# Changing a minibinder against a retroviral-like aspartic protease

The target is a retroviral-like aspartic protease from unclassified Nitrososphaerota.

Target sequence: MSLPLQVANGRFAARCSLQGNPDQAIFGVVDSGSTITCVDTRTCDRADLEFAGDSVRVRCVHRSHREVVRSYHGHIDICGRTAHTTVYELDMGPECERAGINAILGWDVLEDFRITMDMPSGTGAMDLLARE

Starting binder sequence: SLFRRALRRLLERQMRGVGRLFIRLTRKYAKGFTPEEARKFIRAGERVIADVKLAPEFIEIIKEAIKFLPGKARKKMESVLGYAEAFLRRLRRV

Computed backbone of the complex, before any changes:
Amino acid sequence: MSLPLQVANGRFAARCSLQGNPDQAIFGVVDSGSTITCVDTRTCDRADLEFAGDSVRVRCVHRSHREVVRSYHGHIDICGRTAHTTVYELDMGPECERAGINAILGWDVLEDFRITMDMPSGTGAMDLLARE
Amino acid sequence: SLFRRALRRLLERQMRGVGRLFIRLTRKYAKGFTPEEARKFIRAGERVIADVKLAPEFIEIIKEAIKFLPGKARKKMESVLGYAEAFLRRLRRV
Repeated sequence: MSLPLQVANGRFAARCSLQGNPDQAIFGVVDSGSTITCVDTRTCDRADLEFAGDSVRVRCVHRSHREVVRSYHGHIDICGRTAHTTVYELDMGPECERAGINAILGWDVLEDFRITMDMPSGTGAMDLLARE
Repeated sequence: SLFRRALRRLLERQMRGVGRLFIRLTRKYAKGFTPEEARKFIRAGERVIADVKLAPEFIEIIKEAIKFLPGKARKKMESVLGYAEAFLRRLRRV
């Protein structure tokens, strides 16, 4: 199964959903450099997430220090796959928000996909791979 | 490497979080279990929190608990199984 990526705010992003609810749509930056998945405060508040109690120090882009952020147990449905993971609450900032970006998809979500990005053409895709 | 060690520590914390969730849900849905069963399940959650290497045994206990639960409670516990399986799979890759 293949999912086309979109370019928003100069980043490749994927449309997916939270908790199997199509009304809880998320638009997340595909970030292979992140081990964790983050979702903004408003989206976490709207979702029926279970508090995880696993707090992680996260480097904030707009601050000189790391902050401890709230975490939830959640699952993200993307490209026909349900990815069970811990979701960390992190706001994206005004530029991302204007582009409709409310999440960062990290390695925990991306691990079972082949991700293709053609920067000159602005085209990209996520392809679900069979895993052993 | 420093990256692999940090990732392992993160995944271990996440697995302990699943242990805590399993305990909370076992207590919430205690009517679905005998007192002996509930005690067994809570202890399994406590054991995996103390020693993440027990995750395979913990997963088998979650599967057992699911058999006693109907409807919405069962779906909640199936999600717990999904988290535990995902984190164990990731730990094995590190």

Nothing here was measured: all structures and effects on binding are model predictions.

## 1. G17I

Gly17, in the binder's first helix, only grazes the target's Ala52 and His73. Would you keep G17I or drop it?

Result: Drop it; predicted binding suffers, so the starting design remains the parent sequence. Ile17 rests against target Ala52 and Asp54, but binder Leu21 loses its contact with target Glu50, and binder Arg24 its hydrogen bond to target Phe51's backbone. The added bulk probably pushes the helix away.

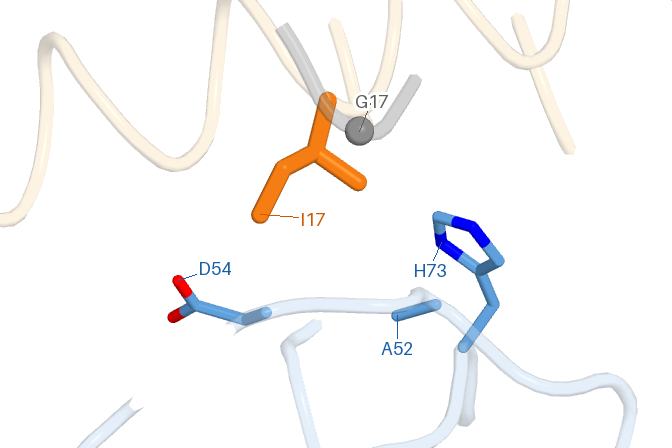
G17I beside target Ala52, Asp54 and His73, with the old side chain gray, the new one orange and target residues blue. The close-ups each come from a single predicted structure, whose polar contacts are dashed; the discussion ignores those that don't recur across predictions.

## 2. L21F/R93K

The binder's Leu21 lies against target Glu50 and His73, while its Arg93, in helix 4, forms salt bridges with target Glu111 and Asp112. Which binds more strongly, variant or parent?

Result: The parent, by a wide predicted margin. The variant has no reliable docked structure. Lysine keeps the charge, so a crowded ring at 21 is plausible, but neither change is isolated.

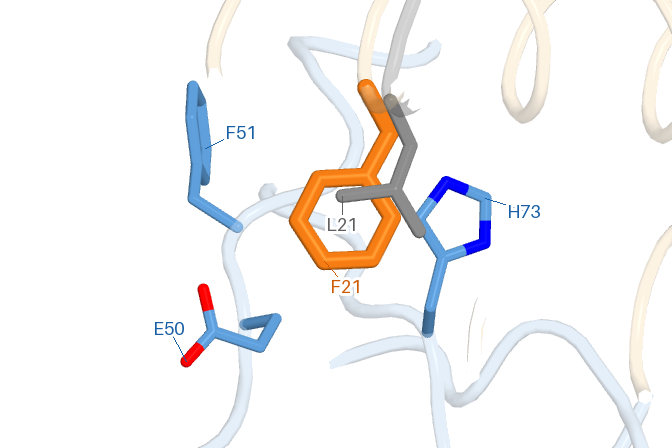
L21F near target Glu50, Phe51 and His73.

## 3. L21Y/F87V

Leu21, beside target Glu50 and His73, becomes aromatic, and helix 4's Phe87, which covers target Thr85, shrinks. Which direction does binding move?

Result: Steeply downward in the prediction, with no dependable complex. Tyrosine may fit poorly, or valine may leave a gap.

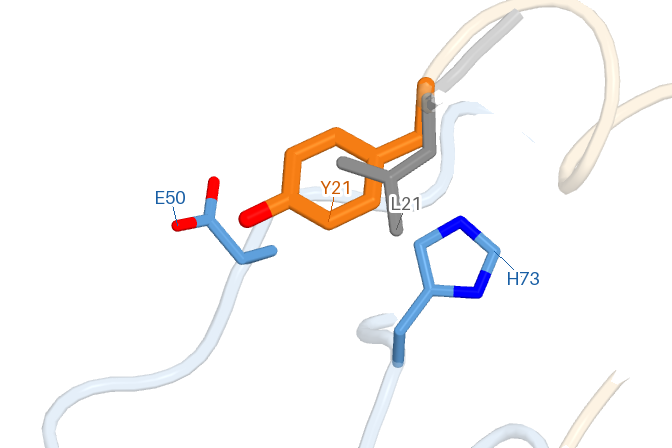
L21Y overlaid on the parent's pose, with target Glu50 and His73.

## 4. R90K

In helix 4, Arg90 hydrogen-bonds to the backbones of target His84 and Asp108, leans on Trp107, Asp108 and Glu111, and pairs with Glu111's charge. Does R90K sacrifice binding strength?

Result: No, predicted strength is about the same, and the parent stays. Lys90 gives up target His84 and Trp107 but retains Asp108 and Glu111, suggesting that a long, positive side chain does the essential work. Elsewhere, binder Leu10 and Arg20 reach target Ile36 and Ala52, respectively, perhaps compensating.

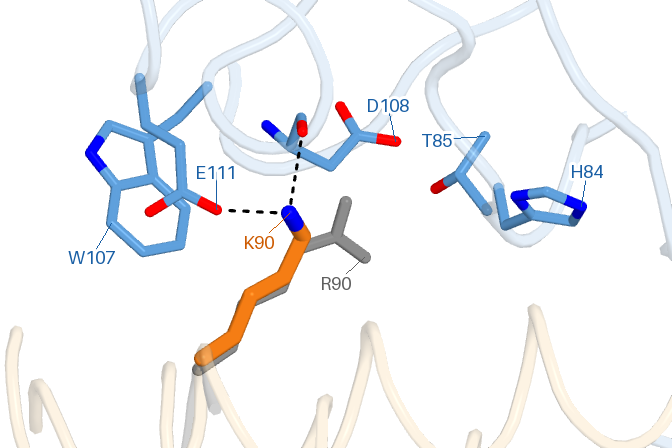
R90K among target His84, Trp107, Asp108 and Glu111.

## 5. S79H

Ser79, in helix 4, scarcely reaches target His84. Would you keep S79H or drop it?

Result: Keep it; predicted binding improves, and this becomes the parent sequence. His79 nestles against target His75 and His84 and hydrogen-bonds to the latter. Its polar ring probably spans a gap that serine cannot. Binder Arg20 gains a hydrogen bond to target Ala52's backbone and binder Phe87 meets target Thr86, although binder Leu7 and Arg90 leave target Trp107.

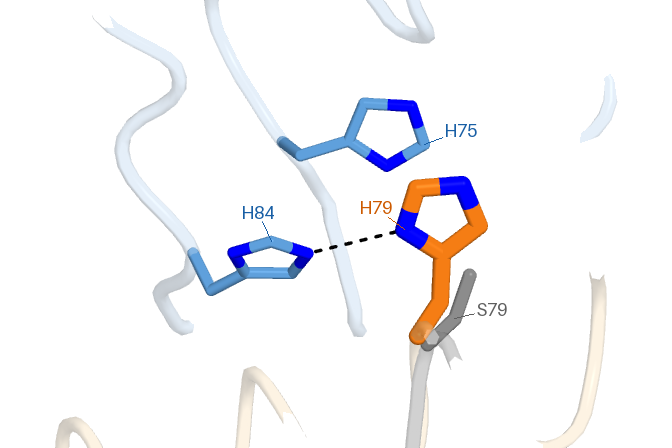
S79H beside target His75 and His84.

## 6. Q14R/V18I

In helix 1, Gln14 sits against target Thr86 and hydrogen-bonds to Tyr88, while Val18 brushes target His73. Which ranks higher for binding, variant or parent?

Result: The parent is predicted to bind far more strongly, and the variant cannot be placed with confidence. Both replacements are larger, so either could crowd the interface.

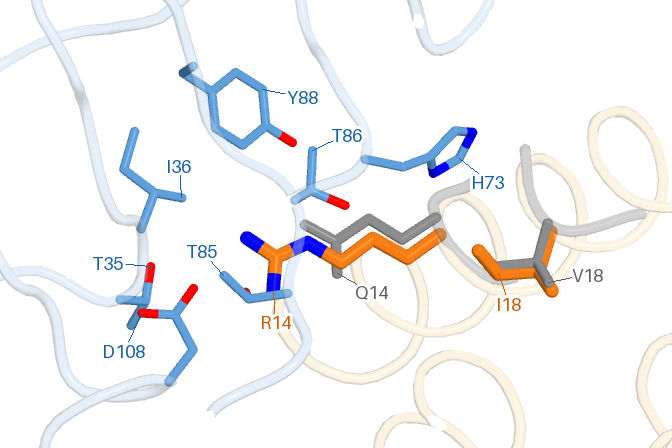
Q14R/V18I with target His73, Thr86 and Tyr88.

## 7. Y83V/R93Q

Helix 4's Tyr83 lies across target His73, Gly74 and His84, hydrogen-bonding to Gly74's backbone. Binder Arg93 pairs with target Glu111 and sits near the like-charged Arg131. Which way does binding move?

Result: Sharply downward, the model predicts, finding no convincing arrangement. Losing the tyrosine, the salt bridge or both could be responsible.

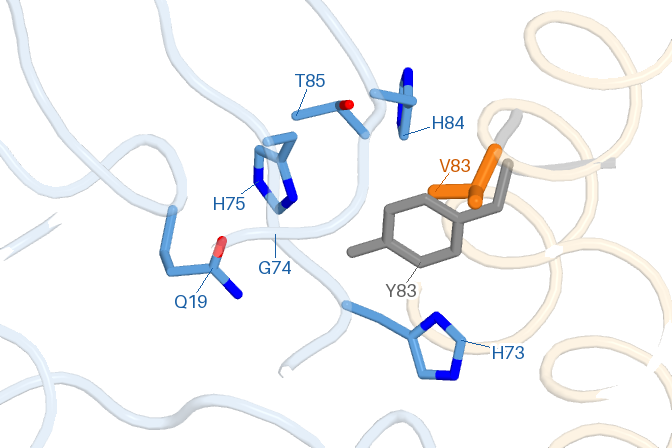
Y83V overlaid on the parent's pose, with target His73, Gly74 and His84.

## 8. R90A

Binder Arg90 now hydrogen-bonds to target His84, Thr85 and Asp108 and forms a salt bridge with Glu111. Does R90A sacrifice binding strength?

Result: Yes, predicted strength falls heavily, and docking becomes uncertain. Unlike lysine, alanine offers neither reach nor charge, which this acidic patch appears to need.

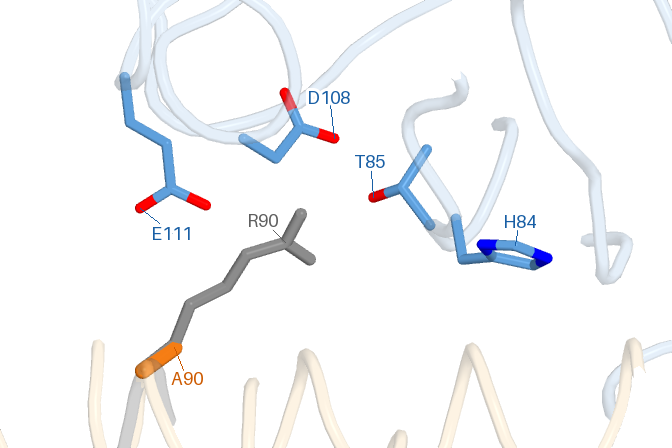
R90A overlaid on the parent's pose, with target His84, Thr85, Asp108 and Glu111.

## 9. Y83F

Binder Tyr83 contacts target His73, Gly74 and His84, with a hydrogen bond to Gly74's backbone. Phenylalanine removes just its hydroxyl. Keep or drop?

Result: Drop it; predicted binding suffers badly, with no trustworthy pose. The ring alone seems insufficient, pointing to the hydroxyl's hydrogen bond as an anchor.

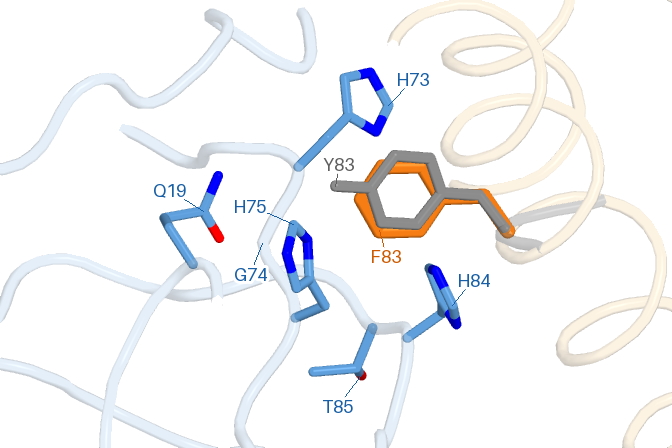
Y83F overlaid on the parent's pose, with target His73, Gly74 and His84.

## 10. F41Y

Phe41, in binder helix 2, makes no lasting contact with the target. Which binds more strongly, F41Y or the parent?

Result: The parent is predicted to be far stronger, and the variant's placement is unresolved. Interface contacts do not explain this.

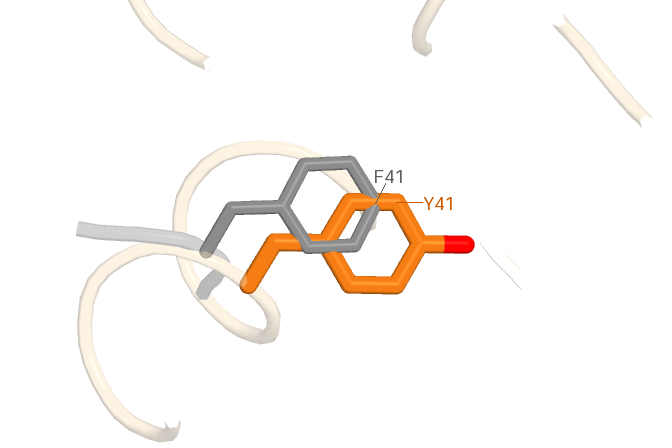
F41Y, with no target residue close enough to draw.

## 11. P56K

Pro56, in binder helix 3, also lacks steady target contact. Which direction does binding move with P56K?

Result: Far downward in the prediction, without a credible complex. Replacing proline frees the backbone, but the contacts offer no reason for the loss.

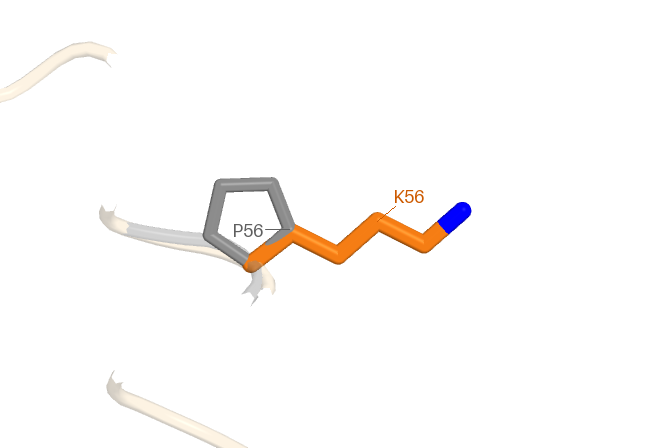
P56K overlaid on the parent's pose, with no target residue close enough to draw.

## 12. F41Y/P56K

Binder Phe41 and Pro56, neither in steady contact with the target, now change together. Does the pair sacrifice binding strength?

Result: No, predicted strength improves, making this the parent sequence. Neither new residue holds the target, but binder Phe3 now meets target Trp107, and binder Leu10 meets target Ile36. The pair might reposition helix 1 indirectly, though the contacts cannot explain why each change fares so poorly alone.

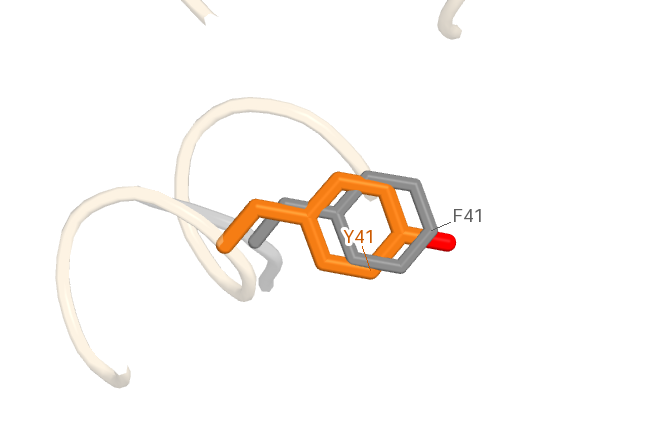
The F41Y change of F41Y/P56K, with no target residue close enough to draw.

## 13. R13E

Helix 1's Arg13 lies against target Asp54 in a salt bridge. Would you keep R13E or drop it?

Result: Drop it; predicted binding suffers greatly, and no clear pose emerges. Reversing the charge probably turns attraction to Asp54 into repulsion.

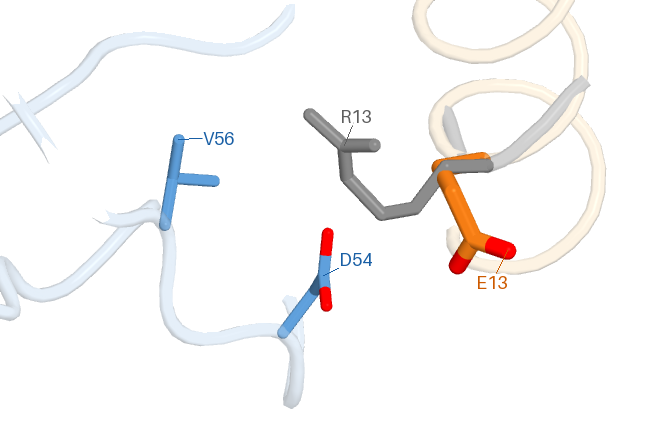
R13E overlaid on the parent's pose, with target Asp54 and Val56.

## 14. H79F/R90K

Binder His79 touches target His75 and hydrogen-bonds to His84, while binder Arg90 engages target His84, Asp108 and Glu111. Which binds more strongly, variant or parent?

Result: The parent, by a large predicted margin; the variant docks unreliably. An earlier parent tolerated R90K, so suspicion falls on phenylalanine, which cannot make histidine's hydrogen bond. H79F is not tested alone, however.

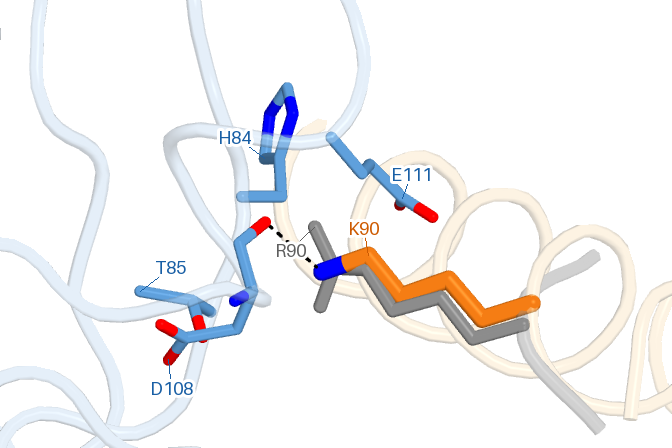
The R90K change of H79F/R90K, with target His84, Asp108 and Glu111.

## 15. L21H

Binder Leu21, resting on target Glu50 and His73, becomes a polar ring. Which way does binding move?

Result: Strongly downward in the model, with no settled pose. Every variant with a ring here fares poorly, suggesting that leucine's branched, nonpolar shape fits better.

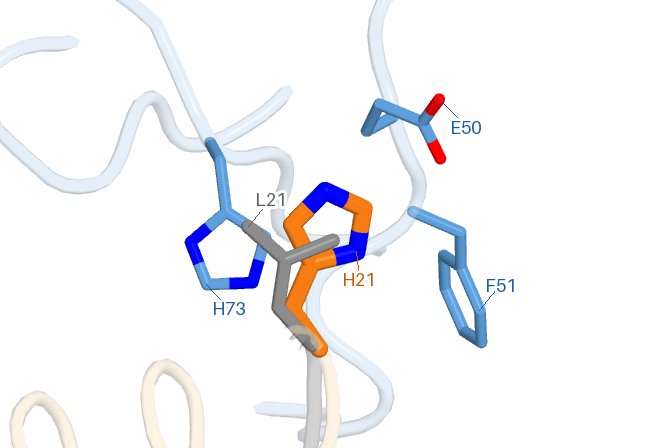
L21H overlaid on the parent's pose, with target Glu50, Phe51 and His73.

## 16. L21M/R90Q

Binder Leu21 contacts target Glu50 and His73, and binder Arg90 holds target His84, Asp108 and Glu111. Does L21M/R90Q sacrifice binding strength?

Result: Yes, much predicted strength is lost, and the complex is ill defined. Neutral glutamine cannot form the salt bridge, echoing R90A, but unbranched methionine may also contribute.

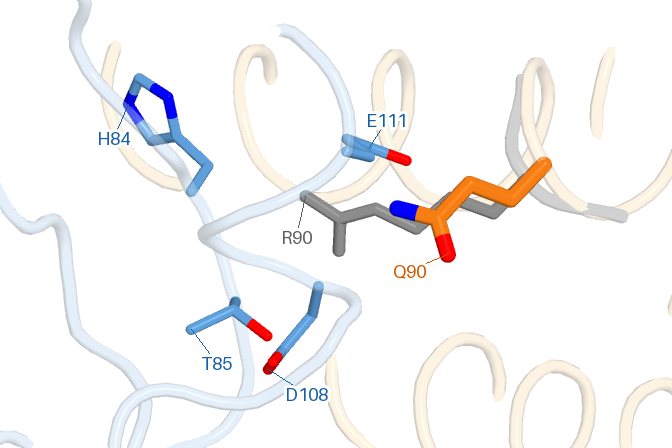
R90Q overlaid on the parent's pose, with target His84, Asp108 and Glu111.

## 17. H79S/V80A

Binder His79 contacts target His75 and hydrogen-bonds to His84; its neighbor Val80 has no steady target contact. Keep or drop?

Result: Drop it; predicted binding suffers. Ser79 only skims target His84, binder Phe3 leaves target Trp107, and binder Arg13 loses its salt bridge with target Asp54. This fits the earlier gain from histidine, though V80A may share responsibility.

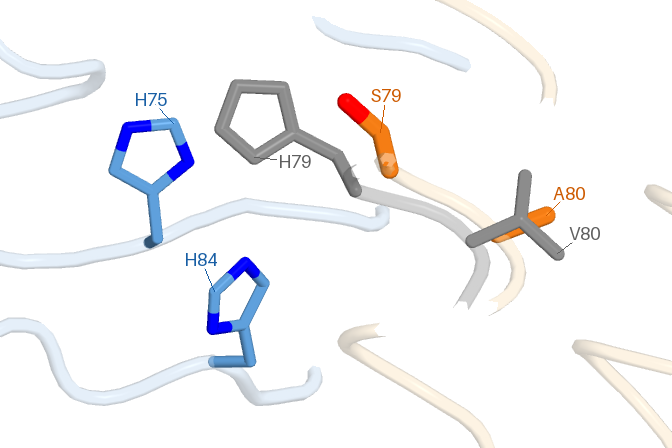
H79S/V80A near target His75 and His84.

## What does this target want from a binder?

The best design is F41Y/P56K/S79H, with a confidently modelled interface and predicted binding far better than the start's.

Final binder sequence: SLFRRALRRLLERQMRGVGRLFIRLTRKYAKGFTPEEARKYIRAGERVIADVKLAKEFIEIIKEAIKFLPGKARKKMEHVLGYAEAFLRRLRRV

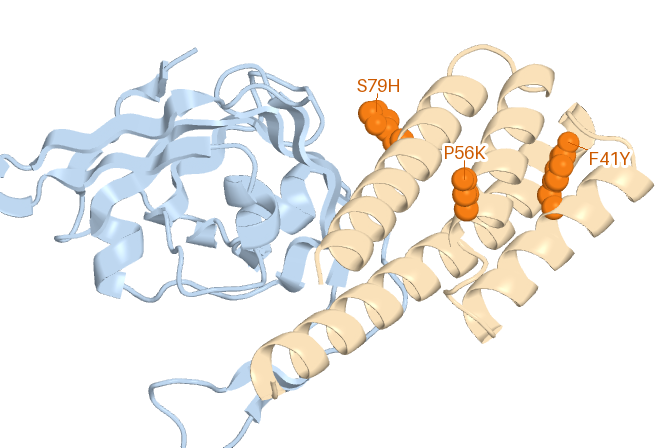
The final complex, with the target pale blue, the binder pale orange and side chains that differ from the start as orange spheres.

Binder helices 1 and 4 carry the interface. In helix 4, the predictions favor histidine at 79 against target His75 and His84, tyrosine at 83 with its hydroxyl available to target Gly74, and arginine or lysine at 90 for target Asp108 and Glu111.

In helix 1, they favor a positive residue at 13 facing target Asp54, glycine at 17, whose backbone now hydrogen-bonds to target His73, and leucine at 21 against target Glu50 and His73. Binder Phe3, Leu7 and Leu10 supply nonpolar contact around target Thr35, Ile36 and Trp107. Binder Gln14, Phe87 and Arg93 also make contacts, but are never changed alone.

The predictions argue against an acid at 13, bulk at 17, rings at 21, a missing hydroxyl at 83 and neutral residues at 90. Away from the interface, they favor Tyr41 and Lys56 in the binder only as a pair.